A helical minibinder against a Bauldia litoralis phasin

The binder covered a largely helical surface of the phasin protein from Bauldia litoralis, where aromatic side chains lay among acidic and basic ones. It was an 88-residue minibinder that presented two helices to this surface. All structures and outcomes described here are computational predictions, and none was measured.

Target sequence: MEDIRSILDRYPQRELDIRRLATRSPVFRSVCGDYQQTVRALRYWEKMAAESASRVEDYTSFLKELETEILTTLNRSIANVVQTKPDEE

Starting binder sequence: SEDEEEERELSAALEWFIELYREYEGFLRKYEAALAEAEGDSERTEELRRQIRRTKKILKHVQKSIEQVRRLIAKVRERIRRNRGRRR

Computed backbone of the complex, before any changes:
Amino acid sequence: MEDIRSILDRYPQRELDIRRLATRSPVFRSVCGDYQQTVRALRYWEKMAAESASRVEDYTSFLKELETEILTTLNRSIANVVQTKPDEE
Amino acid sequence: SEDEEEERELSAALEWFIELYREYEGFLRKYEAALAEAEGDSERTEELRRQIRRTKKILKHVQKSIEQVRRLIAKVRERIRRNRGRRR
Repeated sequence: MEDIRSILDRYPQRELDIRRLATRSPVFRSVCGDYQQTVRALRYWEKMAAESASRVEDYTSFLKELETEILTTLNRSIANVVQTKPDEE
Repeated sequence: SEDEEEERELSAALEWFIELYREYEGFLRKYEAALAEAEGDSERTEELRRQIRRTKKILKHVQKSIEQVRRLIAKVRERIRRNRGRRR
């Protein structure tokens, strides 16, 4: 999945959870896509000279916001699956 | 020249950021239209509001990148102009 590659690279230990949720949730997939485009922008400015420092800072800060949203969504999805389909049922 | 290659690379980056801006404008319009039609569904409404806020933040960051690249292009073009004048 090309639009989720950056978050998969960042959290390889969560790959199955990320792929499953991205398949069933267009909202989650859009956050992963936003994360990927933000990484691309960050890497562009990291290659630039000193005039890029504020853009690097802005994109780095925004990546942390996106990571928080992705991880929160993943954890909520796992809790919902456990609550909805208990193993003992 | 090195300056002319830099100008071409900056122009390609500007084009990329402008296309990204247009793409996310499209997403924003789509989410805003969906929000206007999401009557009585508070969970869907809240999800759309989060998507709109996130999309607006991306548009702001991309706009700042466009402005910065435009400033860099102007600097390179002025440098090219000065170097051509000095050879006379």

Each round applied several substitutions to the running best, initially the starting design, and was judged against it. Substitutions always refer to the binder.

Round 1 combined L10A, F17V, L20I and L72P. Binder L10 had grazed target Y44 and M48, F17 had rested on Y44 and W45, L20 on Q37, and L72 on W45. The set was predicted to weaken binding greatly. No reliable pose emerged, perhaps because aromatic surface was lost while a proline entered the second helix.

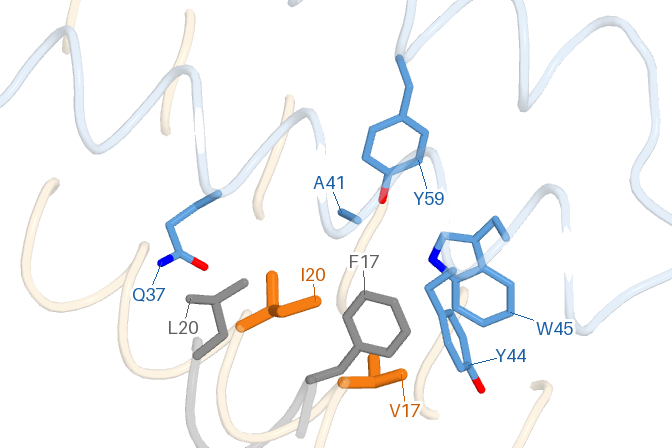
F17V and L20I near target Q37, Y44 and W45, with old side chains gray, new ones orange and target residues blue. Throughout, dashed lines are the polar contacts of just the one model drawn; the discussion ignores those that don't recur across predictions.

Round 2 made D3E, H61N, Q68H and V69A. Binder D3 had no lasting contact, H61 lay against target D58, Y59 and F62, and Q68 and V69 flanked target W45. This variant was predicted to bind far worse and could not be placed confidently. The smaller asparagine and alanine probably covered the target's rings poorly.

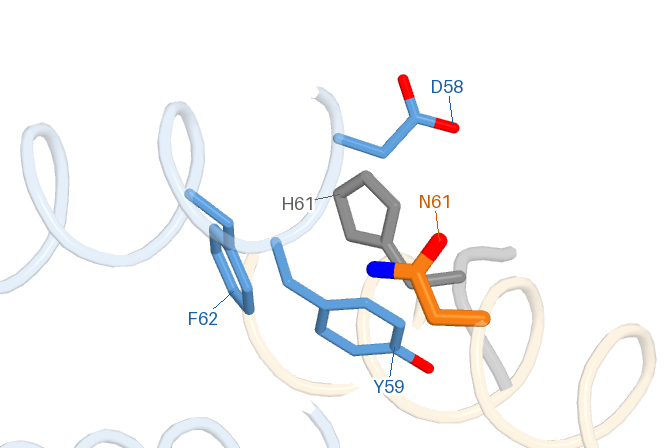
H61N beside target D58, Y59 and F62.

In round 3, F17T, V62L and Q68T replaced side chains that met target Y44 and W45, brushed Y59, and leaned on W45, respectively. The changes were computed to be highly unfavorable. Binder T68 touched target W45 and R55, L62 still brushed Y59, and L72 reached E51, but T17 held no steady contact. Losing the phenyl ring was a plausible cause.

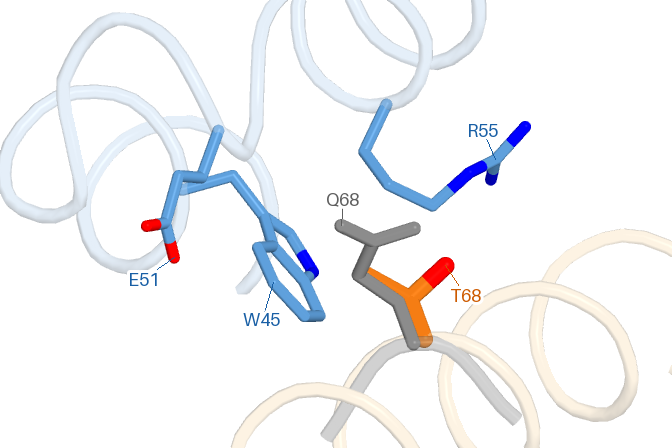
Q68T with target W45, E51 and R55.

Round 4 brought F17H, R54M and L72Y. Binder F17 and L72 both touched target W45, while R54 formed salt bridges with target D34 and E69, hydrogen-bonded to S30 and lay along V31 and L66. Much worse binding was predicted, with no dependable pose. Methionine could not pair with acids, and histidine was a more polar partner for the target's rings.

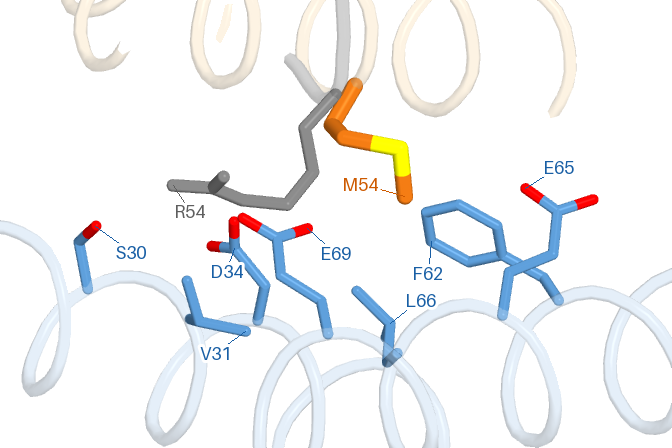
R54M, overlaid on the earlier pose, among target S30, D34 and E69.

Round 5 tested R54F, I58V, H61R and K75R. Besides the salt bridges of binder R54, this involved I58 against target D34 and F62, the backbone hydrogen bond between H61 and target Y59, and K75, which had no steady partner. The combination was predicted to weaken binding severely. The pose was uncertain, possibly because phenylalanine left two acids uncompensated.

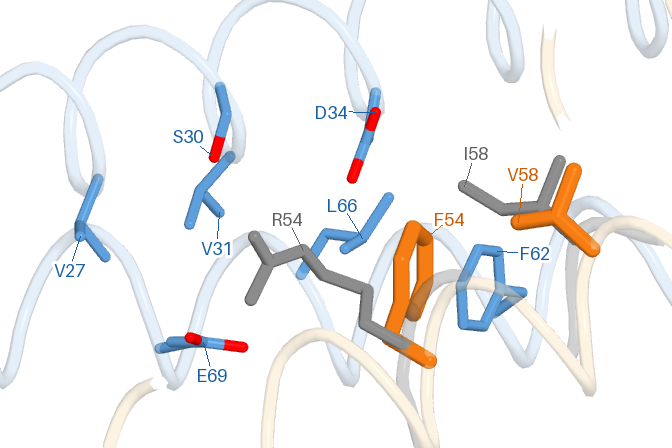
R54F and I58V, overlaid on the earlier pose, near target D34, F62 and E69.

Round 6 introduced Y24K, Y31D, K64Q and S65R. Binder Y24 had hydrogen-bonded to target D34, Y31 had skimmed S30, K64 had paired with D58 beside R55, and S65 had hydrogen-bonded to W45 and Y59. The result was computed to be strongly unfavorable, and no convincing complex formed. Arginine may have been too large for the serine's niche.

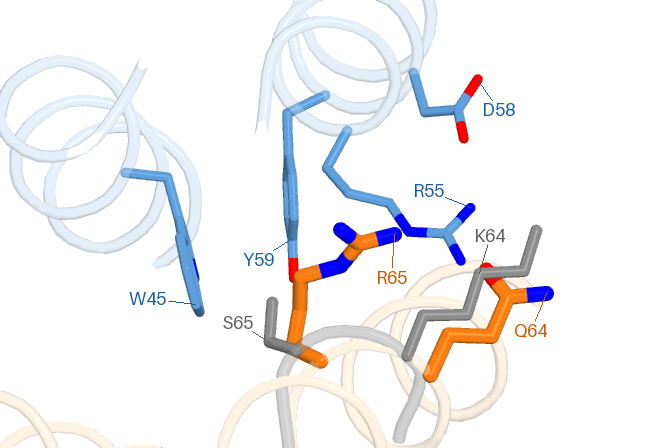
S65R and K64Q with target W45, R55, D58 and Y59.

Round 7 made A13G, E37A and Q63K. Only binder A13 had a steady contact, against target Y44. The variant was predicted to bind better and became the running best. G13 scarcely touched that tyrosine, but binder L10 gained contact with target M48, F17 with A41, and Q68 with R55. Removing a methyl group may have let the helix settle differently, although the other substitutions could have contributed.

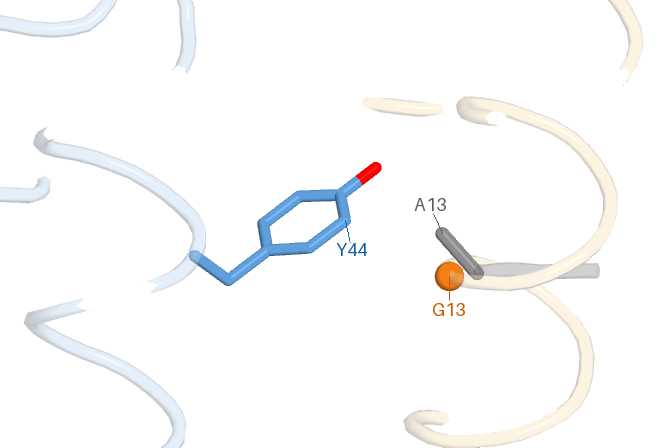
A13G beside target Y44.

Round 8 combined E23Q, L72P and K75R. Binder E23 had no regular partner, L72 now lay on target W45 and E51, and K75 formed a salt bridge with E51. These substitutions were predicted to weaken binding. R75 kept the bridge, but P72 met target M48 instead, and binder Q68 lost both W45 and a hydrogen bond to the E51 backbone. Proline, lacking an amide hydrogen, probably distorted the helix.

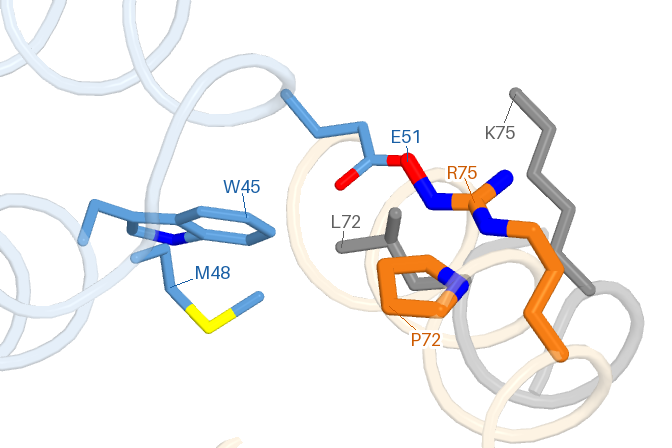
L72P and K75R near target W45, M48 and E51.

Round 9 applied G13D, F17L and E43Q. Binder G13 had lain just within reach of target Y44, F17 had covered A41, Y44 and W45, and E43 had no steady contact. The design was predicted to bind much worse and lacked a credible pose. A carboxylate beside the tyrosine, the missing phenyl ring, or both may have been responsible.

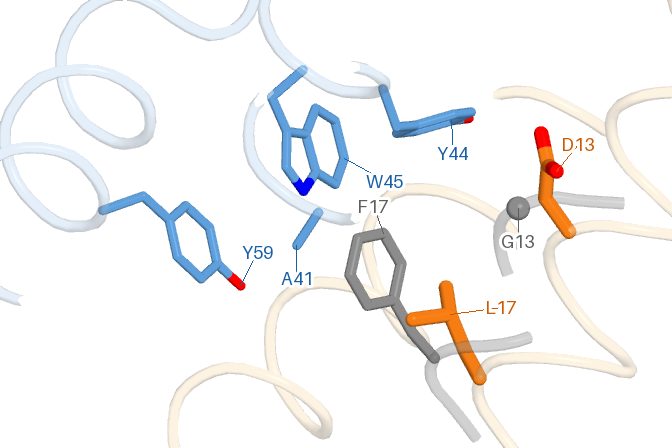
F17L and G13D near target A41, Y44 and W45.

Round 10 made E9Q, I58L, V69I and V76A. Binder E9 had grazed target Y44, I58 had touched D34 and F62, V69 had met Y44 and W45, and V76 had no lasting partner. The set was computed to be favorable and was carried forward. Q9 still grazed Y44, L58 kept only F62, and I69 retained both rings. Isoleucine may have filled that space better, but the contacts did not explain the gain: those added in round 7 by binder L10 and Q68 lapsed, and R71 approached the like-charged target R55.

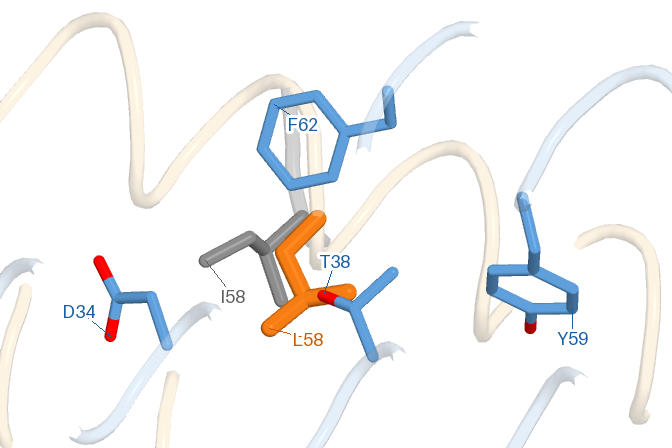
I58L with target D34, T38, Y59 and F62.

Round 11 paired L10W with S65F. Binder L10 had only brushed target Y44 and M48, whereas S65 hydrogen-bonded to W45 and Y59. The pair was predicted to weaken binding sharply. No trustworthy pose remained, suggesting that the added bulk did not fit or that the serine hydroxyl was missed.

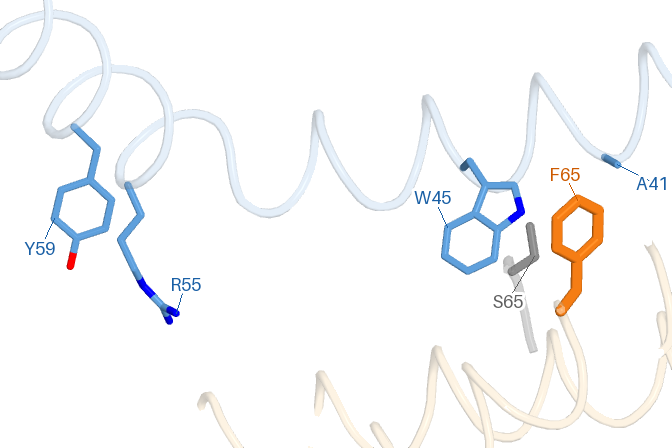
S65F among target A41, W45, R55 and Y59.

Round 12 tried L10M, F17I and Y31Q. Binder L10 and Y31 had made glancing contacts, while F17 lay on target A41, Y44 and W45. Binding was predicted to be far worse, and the placement was unresolved. Branched isoleucine probably could not reproduce the flat face of phenylalanine.

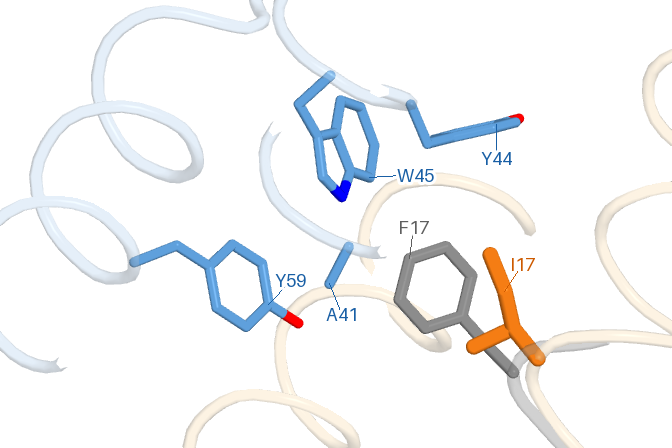
F17I, overlaid on the earlier pose, near target A41, Y44 and W45.

Round 13 comprised Q9K, R54E, L58E and K64Q. Binder Q9 had skimmed target Y44, R54 had bridged D34 and E69, L58 had rested on F62, and K64 on R55. This was computed to be very unfavorable, with no settled pose. Two new glutamates facing an acidic patch were likely repelled.

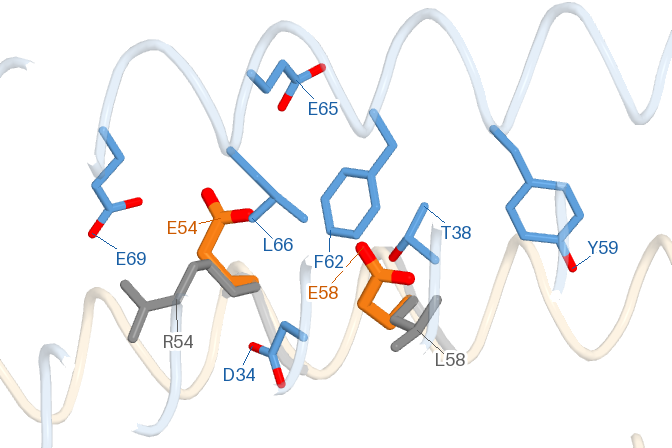
R54E and L58E, overlaid on the earlier pose, near target D34, F62 and E69.

Round 14 made L20I, K57R, S65N and L72A. Binder L20 had touched target Q37, K57 had met F62 and paired with E65, S65 had bonded to W45 and Y59, and L72 had covered W45. The variant was predicted to bind far worse. R57 preserved its contacts, but I20 hardly reached Q37, A72 lost the target, and N65 hydrogen-bonded only to Y59. Binder H61 also lost its hydrogen bond and K75 its salt bridge. These scattered losses probably outweighed a regained contact between binder L10 and target M48.

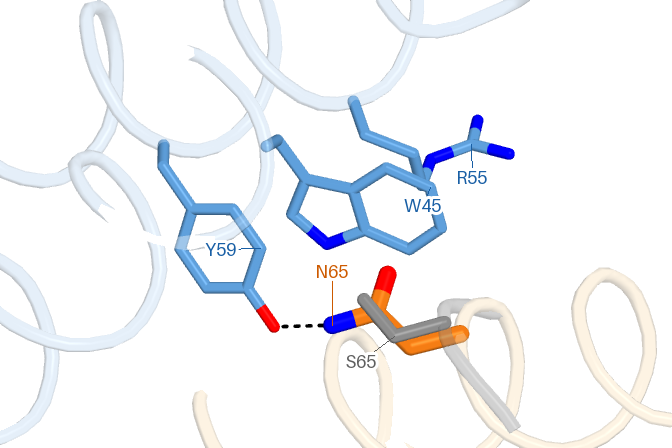
S65N with target W45, R55 and Y59.

Round 15 introduced S11L and K30E at two binder positions without steady target contacts. They were predicted to strengthen binding, giving a new running best. Neither new side chain engaged the target, although binder L10 returned to target M48. The effect was presumably indirect, perhaps through leucine's greater preference for helices.

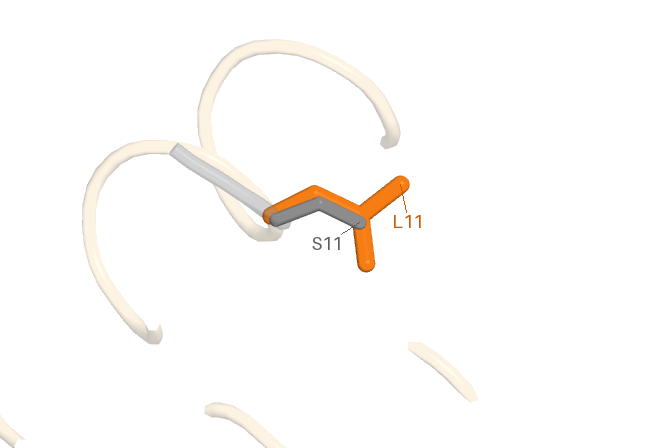
S11L, with no target residue near enough to draw.

Round 16 combined L58I and K64R, where the old side chains had rested on target F62 and R55, respectively. Predicted binding was essentially unchanged, and the running best was kept. I58 touched both D34 and F62, while R64 formed a salt bridge with target D58 but sat near the positive R55. Attraction and repulsion may have cancelled.

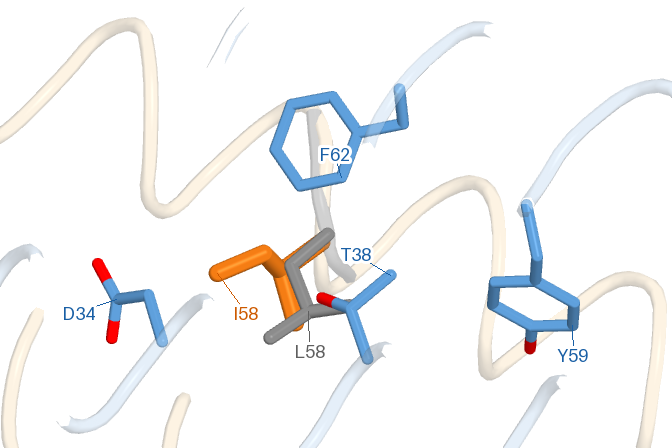
L58I with target D34, T38, Y59 and F62.

The best design overall came from round 15 and carried E9Q, S11L, A13G, K30E, E37A, I58L, Q63K, V69I and V76A. It was predicted to bind far better than the starting design, with a confidently modelled interface.

Final binder sequence: SEDEEEERQLLAGLEWFIELYREYEGFLREYEAALAAAEGDSERTEELRRQIRRTKKLLKHVKKSIEQIRRLIAKARERIRRNRGRRR

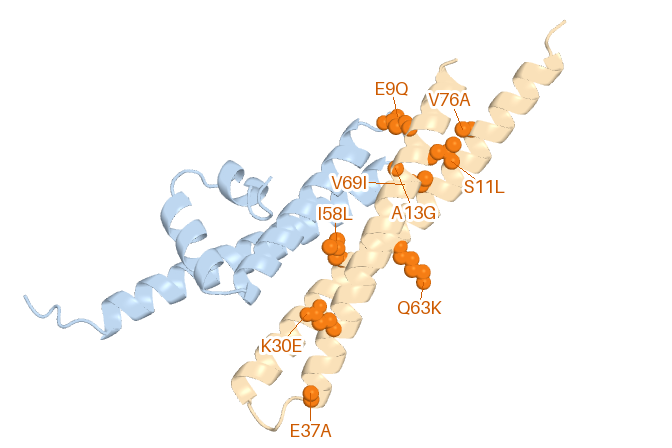
The final complex, with the target pale blue, the binder pale orange and side chains that differ from the start as orange spheres.

Since no substitution was tested alone, the preferences of single positions remain inferences. Around target A41, Y44 and W45, the predictions favored nonpolar cover from binder W16, F17, I69 and L72, with little bulk at position 13. Every variant lacking F17 fared far worse. Binder position 65 appeared to need a small hydrogen-bonding side chain between target W45 and Y59, and H61 lay across target Y59 and F62, with either leucine or isoleucine suitable at binder position 58.

At the target's acids, the predictions favored binder R54 between D34 and E69, Y24 bonded to D34, and positive side chains at 57 and 75 facing E65 and E51. They argued against neutralizing or reversing the charge at binder position 54, enlarging S65, and placing proline or alanine at 72.